The surface this binder covers has an exposed strand edge, a neighbouring helix with a face rich in alanine, and a loop of mostly hydrophobic residues. It belongs to a DUF2922 domain-containing protein from Bacilli, and the binder is a 79-residue minibinder. Every structure here is predicted, and every binding outcome is computed from those structures rather than measured.

Target sequence: MKEVLQLSFLTSASKAVHLQIQNPKQPVDPVAVNAAMDAIVGSDIFLFPTGRIIKKVAAKVNTSDTSILTLP

Starting binder: QRPRARLRAADPGSNTIPLGPGPGPALPYAFLEAIESREEAAEDLAALRRIYRFLFGDEETERMIAEAWREWEEYLAEQ

Folding the sequences together gives this model.
């Protein structure tokens, strides 16, 4: 099982952009995630073709499992 | 006013930047190059370290930063 945290924002051109967090700290703490998102908006260190990040939108946790099927 | 170091996707058309362990260095190469060429980029690294600590925890963050600097030093030694 693998967890990926996706943080979504709006840029200055009002376009949705995402930071995809590989292997986040477990358990995922909403308080820490919110603080990270605020710091991301305030830091202006991420560049997208549609401009700088200006607003946080959402955070989602995606989980995935892969099973190897034993064939007869 | 000096330009700030910026993290960007490897694909310039992408609306998504992957962070953390995965393909390539723990920190994007372009970010390390910007720090090396500008003495004042230390604030950008501090901001990134703070964000990473929230997302990955203190121990993993320091491991990723140390790995990125080691890879960067190897690159410079080959110049």

The binder's strand pairs with the target's strand, its second helix lies against the target's helix, and its N-terminal loop follows target residues D44 to L47. Each design edits the incumbent, the best binder so far.

## Design 1: L55Y

Binder L55, in the second helix, sits against target I21 and A36 and makes a backbone hydrogen bond with target K25. The L55Y change sharply decreases predicted affinity. Tyrosine keeps those contacts and also reaches target L5, L7 and V33, but binder P21 and I51 lose contacts. The larger ring may push the helix out of position.

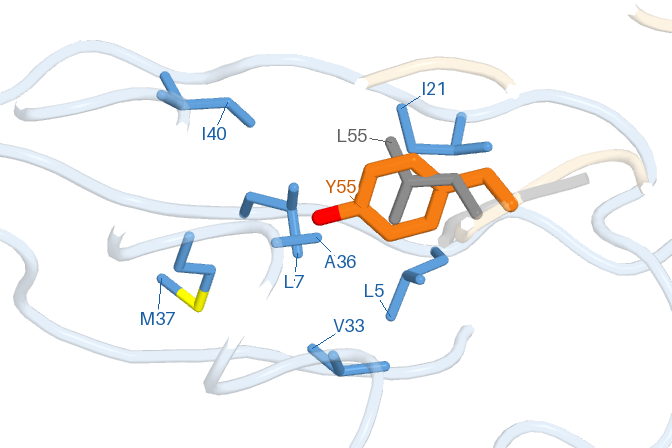
L55Y beside target I21, V33 and A36, with the old side chain gray, the new one orange and target residues blue. Dashes in these pictures mark polar contacts in a single prediction; the text follows the consensus of the predictions, so the two can differ.

## Design 2: P18S/G22E/I35A

Binder P18, in the strand, grazes target Q20 and Q22, while loop residues G22 and I35 have no steady contact. Together the edits are predicted to be binding-neutral, and they are not kept. Serine is as peripheral as proline, which may explain the tolerance, although some contacts shift elsewhere.

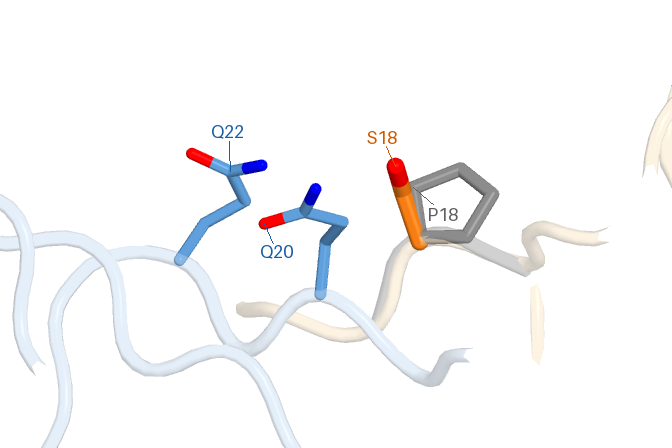
P18S beside target Q20 and Q22.

## Design 3: I51Y

Binder I51, in the second helix, rests on target A39 and I40. Benchmarked against the incumbent, I51Y ranks far lower for predicted binding. Tyrosine spreads across target A36, I40, I45 and F46, and binder R6 loses its salt bridge to target D44. The space between the helices probably cannot take a ring without disturbing its surroundings.

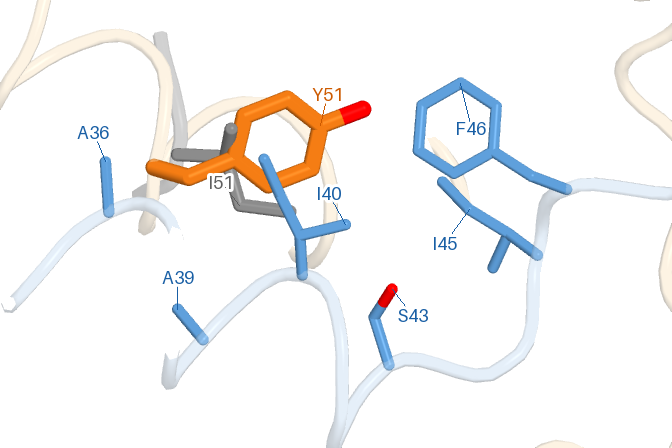
I51Y among target A39, I40, I45 and F46.

## Design 4: L7M/P12M/I51L

Binder L7 touches target F46 and forms backbone hydrogen bonds with target I45 and L47. Binder P12, also in a loop, brushes target P49, and binder I51 meets target A39 and I40. The combined change greatly decreases modelled affinity. M7 loses the backbone bonds, M12 has no steady contact, and L51 trades target A39 for A36. A loosened loop is a plausible cause, but no edit is isolated.

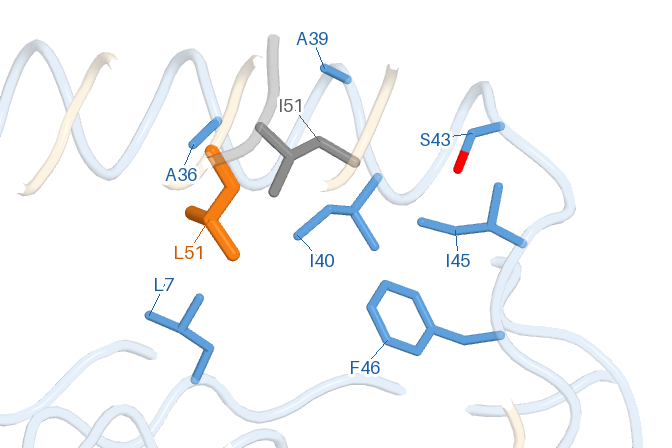
I51L near target A36, A39 and I40.

## Design 5: F56S

Binder F56, in the second helix, covers target I21, N23 and P24. F56S is predicted to hinder binding severely. The binder can no longer be placed reliably on the target, so there are no new contacts to read. A small, polar serine probably cannot replace the ring's broad hydrophobic surface.

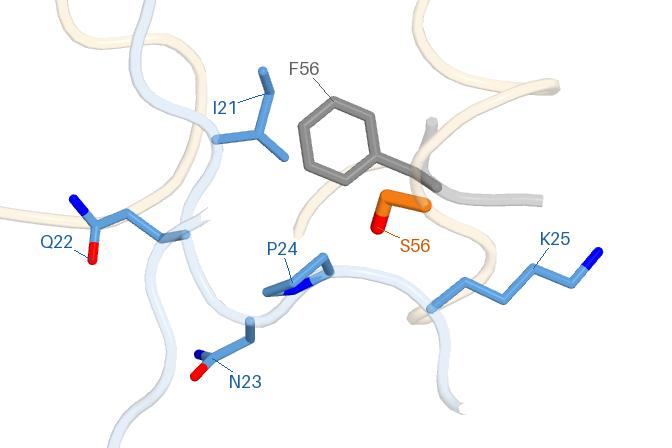
F56S with target I21, N23 and P24.

## Design 6: P21H/I51V/L55W

Binder loop residue P21 leans on target N23, binder I51 on target A39 and I40, and binder L55 on target I21 and A36. This variant ranks far below the incumbent for computed binding. H21 loses its contact, V51 retains only target I40, and W55 extends to target L7, P24 and I40. Excess bulk at position 55 would fit the L55Y result, though the other edits may contribute.

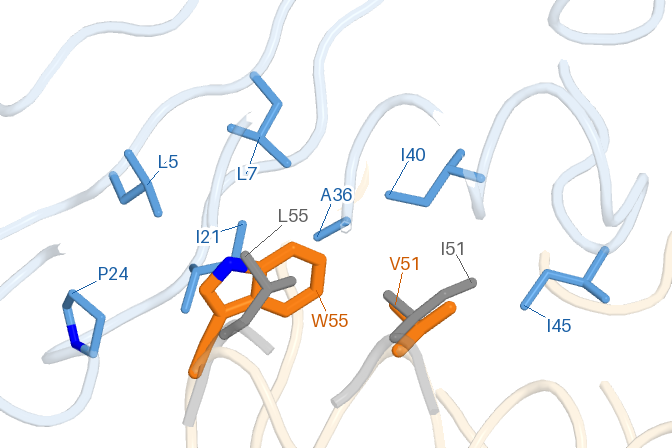
L55W and I51V near target I21, A36 and I40.

## Design 7: P12M/I17S/L48V

Binder I17 pairs its backbone with target H18 and Q20 and lays its side chain against target L19 and F48. Binder P12 skims target P49, and binder L48, in the second helix, touches target I45. The change decreases predicted affinity. S17 keeps the strand pairing but loses the hydrophobic contacts, V48 still reaches target I45, and M12 has no steady partner. Lost packing at position 17 may matter, but binder R6 also loses its salt bridge.

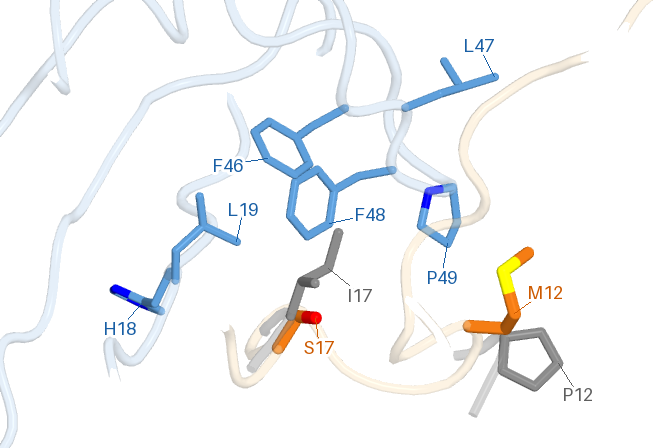
I17S and P12M near target L19, F48 and P49.

## Design 8: L19M

Binder L19 pairs with the backbone of target Q20 and Q22 and nestles among target L19, I21 and F46. L19M is binding-neutral in the prediction, so the incumbent stays. Methionine reproduces these contacts, as one might expect of a flexible hydrophobic side chain of similar size.

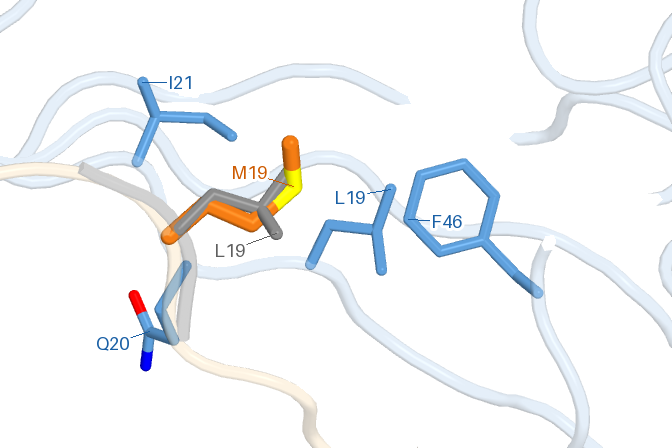
L19M among target L19, I21 and F46.

## Design 9: F56Y

This edit adds a hydroxyl to binder F56, the ring over target I21, N23 and P24. The variant ranks about level with the incumbent for predicted binding and is not kept. Tyrosine still covers target I21 and P24 and hydrogen-bonds to the backbone of target Q22, while binder R6 loses its salt bridge. Retaining a ring of similar size seems sufficient here.

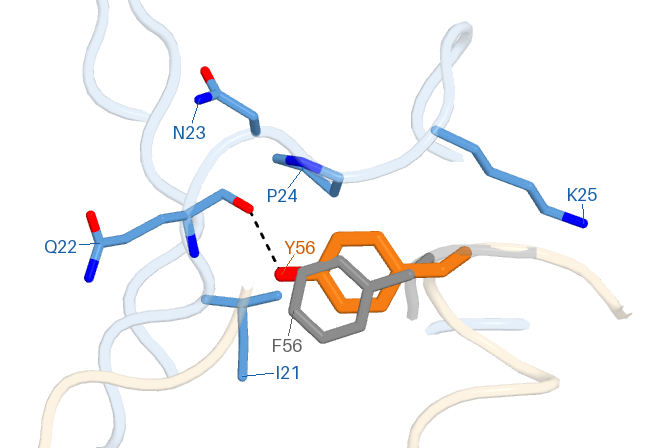
F56Y beside target I21, Q22 and P24.

## Design 10: N15E/Y29R/E67A

Binder N15, just before the strand, touches target V17 and shares a backbone hydrogen bond with target H18. Binder Y29 and E67, in the first and third helices, have no steady target contact. The change greatly increases predicted affinity, and this design becomes the incumbent.

E15 keeps the same contacts, R29 and A67 remain off the interface, and binder F31 now meets target I45. That contact also appeared in design 2 without a net benefit, so the contacts do not explain the gain, and no single edit can take the credit.

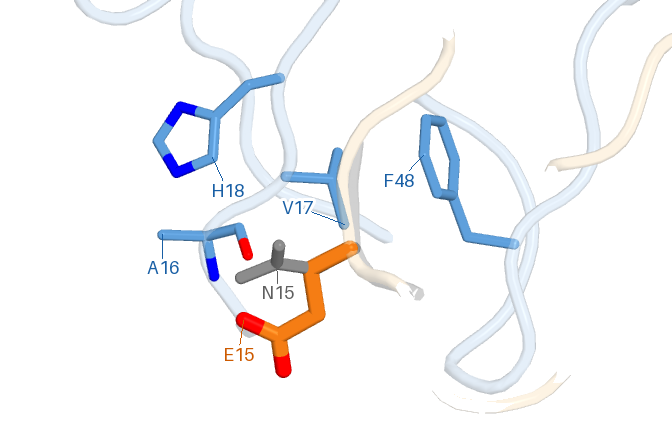
N15E beside target V17 and H18.

## Design 11: A47L

Binder A47, in the second helix, lies just within reach of target S43 and I45. A47L is predicted to hinder binding strongly. Leucine contacts both more fully, so lost contacts do not explain the result. Perhaps the gap suits a methyl group and a larger side chain strains the fit.

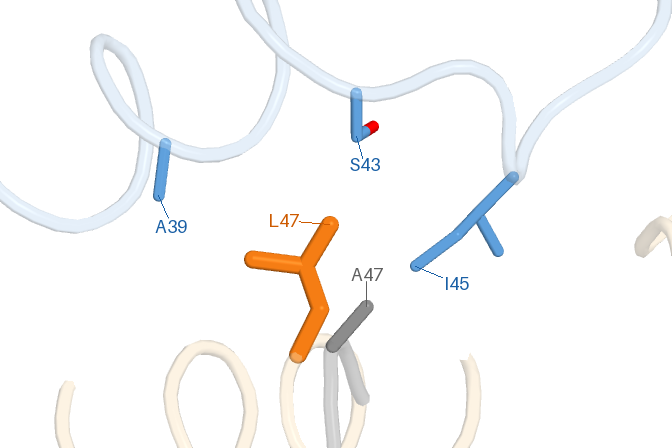
A47L near target A39, S43 and I45.

## Design 12: D44S

In the incumbent, the binder's own D44, in the second helix, only brushes target I45. D44S ranks higher for predicted binding and is carried forward in the new incumbent. Serine touches just as lightly, while binder R4 gains a hydrogen bond to the backbone of target S43. That bond may help, as may removing a charge beside a hydrophobic residue.

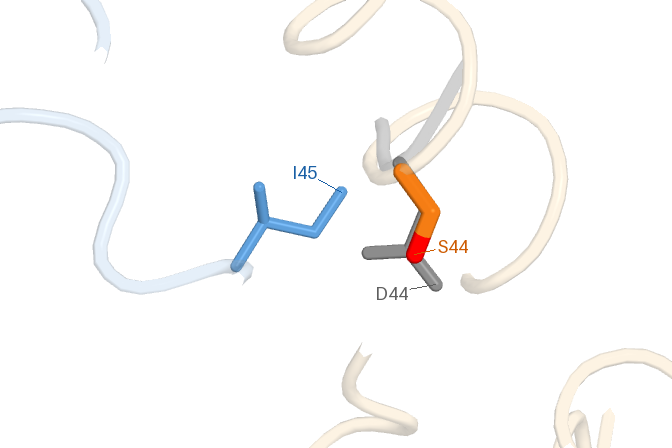
Binder D44S beside target I45.

## Design 13: A9V/F31I/F56W

Binder loop residue A9 grazes target L47, binder F31 in the first helix touches target I45, and binder F56 covers target I21, N23 and P24. The change sharply decreases computed affinity. V9 gains a backbone bond to target L47 and contacts with target F48 and P49, and W56 bonds to the backbone of target Q22 and N23. However, I31 loses its contact and binder R6 lets go of target D44. These losses may outweigh the gains, but the edits cannot be separated.

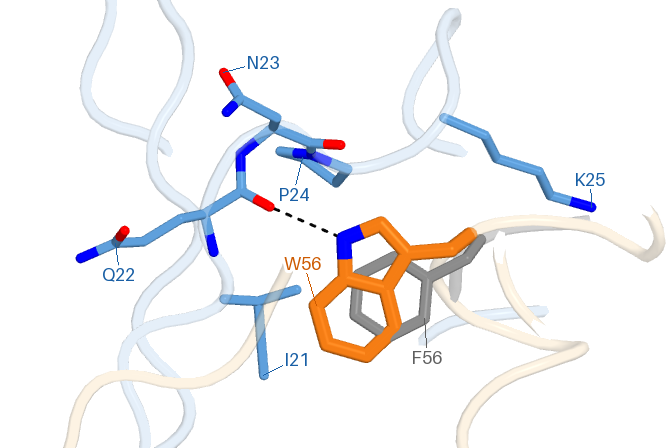
F56W beside target I21, Q22, N23 and P24.

## Design 14: L7F/P18M/L19F

Binder L7 rests on target F46, binder P18 skims target Q20 and Q22, and binder L19 meets target L19, I21 and F46. The edits hinder modelled binding. Backbone pairing survives and M18 makes fuller contact, but F19 no longer touches target L19, and binder R4 and F54 lose contacts. The new rings may fit less well around target F46, though neither is tested alone.

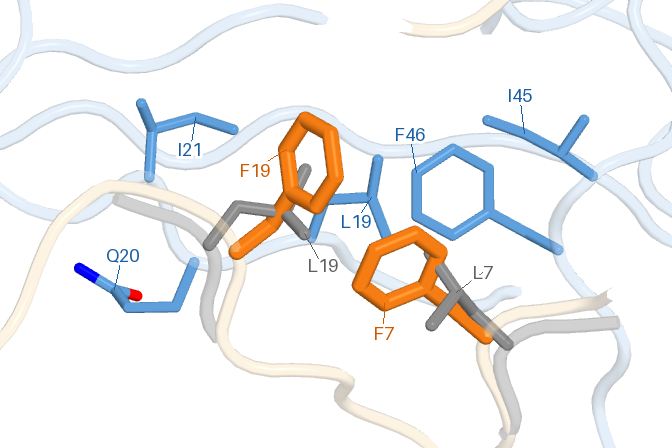
Binder L19F and L7F near target L19, I21 and F46.

## Design 15: E15D

Binder E15 holds target H18 through a backbone hydrogen bond. E15D ranks about equal to the incumbent for predicted binding, and glutamate stays. Aspartate keeps the charge and the bond and touches target V17, suggesting that this small difference in length matters little.

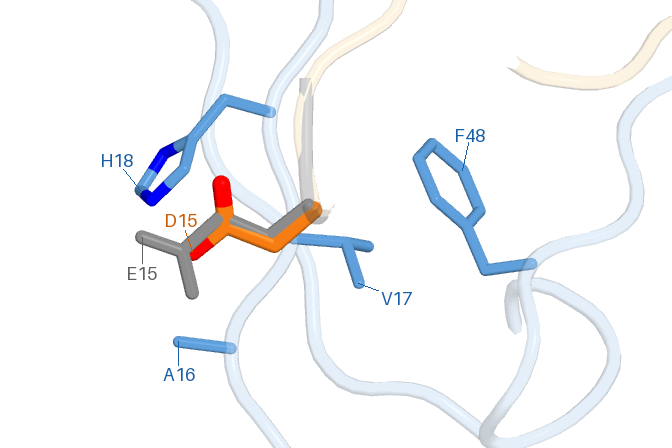
E15D beside target V17 and H18.

## Design 16: R6I/G20T/L48Y

Binder R6 forms a salt bridge with target D44, hydrogen-bonds to its backbone and lies along target I45 and L47. Binder loop residue G20 grazes target Q22, and binder L48 touches target I45. The change greatly decreases expected affinity. I6 engages only target I45, T20 settles against target Q22, and Y48 keeps its partner. Losing the charge pair may contribute, but designs 2 and 9 lost it with little net effect, so it is unlikely to be the whole explanation.

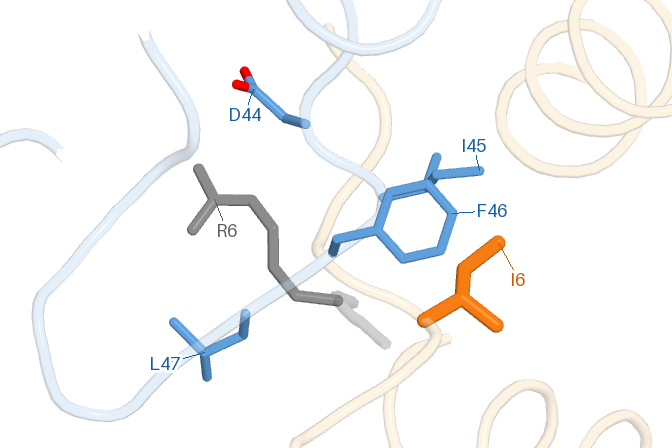
R6I beside target D44, I45 and L47.

## Design 17: A5M

Binder A5, in the N-terminal loop, makes only glancing contact with target I45. A5M is predicted to hinder binding severely. Methionine finds no steady partner, binder R4 loses its bond to target S43, and binder R8 leaves target L47. The longer side chain may shift the loop.

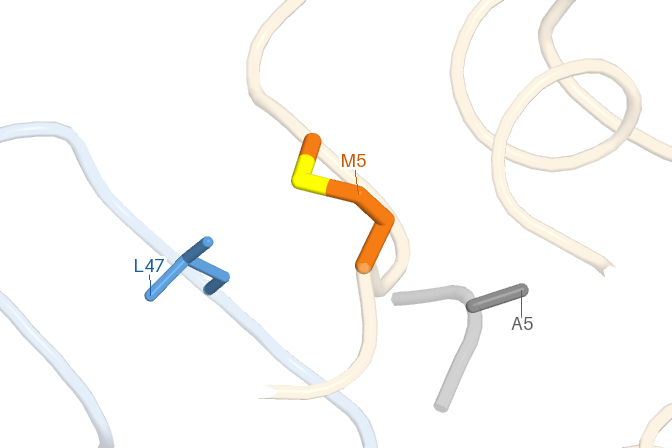
A5M with target L47.

## Design 18: F54L

Binder F54, in the second helix, lies across target A32, A35 and A36. F54L ranks about the same as the incumbent for predicted binding and is not kept. Leucine covers the same alanines, which suggests that this shallow hydrophobic patch does not require a ring.

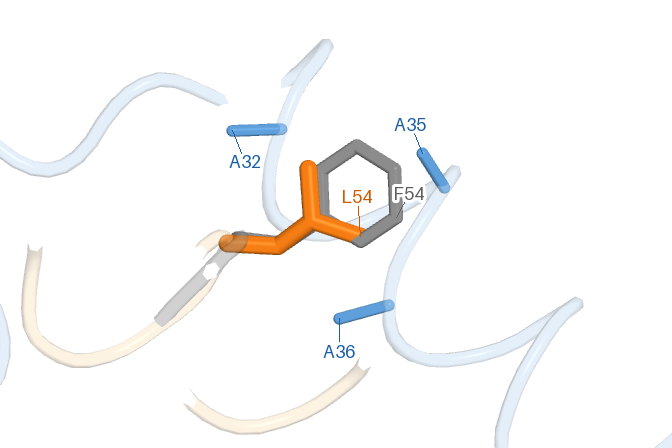
F54L over target A32, A35 and A36.

## What the target wants

The best binder overall is design 12, which carries N15E/Y29R/D44S/E67A. It ranks far above the start for predicted binding, and its interface is modelled with confidence.

Final binder: QRPRARLRAADPGSETIPLGPGPGPALPRAFLEAIESREEAAESLAALRRIYRFLFGDEETERMIAAAWREWEEYLAEQ

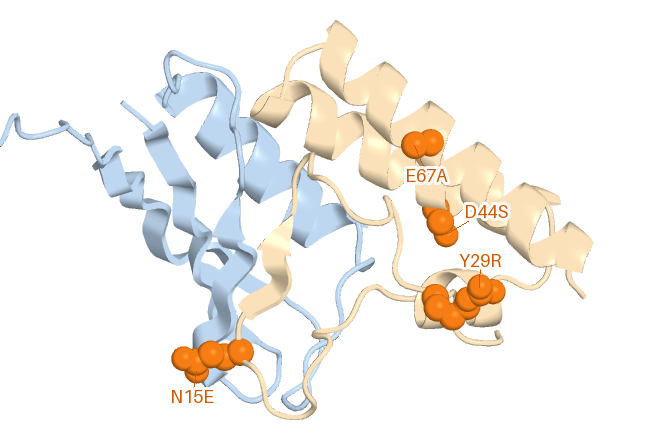
The final complex, with the target pale blue, the binder pale orange and side chains that differ from the start as orange spheres.

The predictions favor a binder that pairs its backbone with target H18, Q20 and Q22 and covers the adjacent hydrophobic surface, using isoleucine at binder position 17 and leucine or methionine at 19. Along the target's D44 to L47 loop, they favor keeping binder A5 small, R6 beside the target's aspartate, and L7 in backbone register.

In the binder's second helix, they favor closely matched sizes: alanine at 47, isoleucine at 51, phenylalanine or leucine at 54, leucine at 55, and phenylalanine or tyrosine at 56. Serine is preferred to aspartate at 44, and binder E15, R29 and A67 are favored as a set, with aspartate also serving at 15.

The edits to avoid are those that shrink the ring at binder position 56 to a small polar group or add bulk at 5, 47, 51 or 55. At 47, 51 and 55, larger side chains touch more of the target, yet predicted binding is much weaker.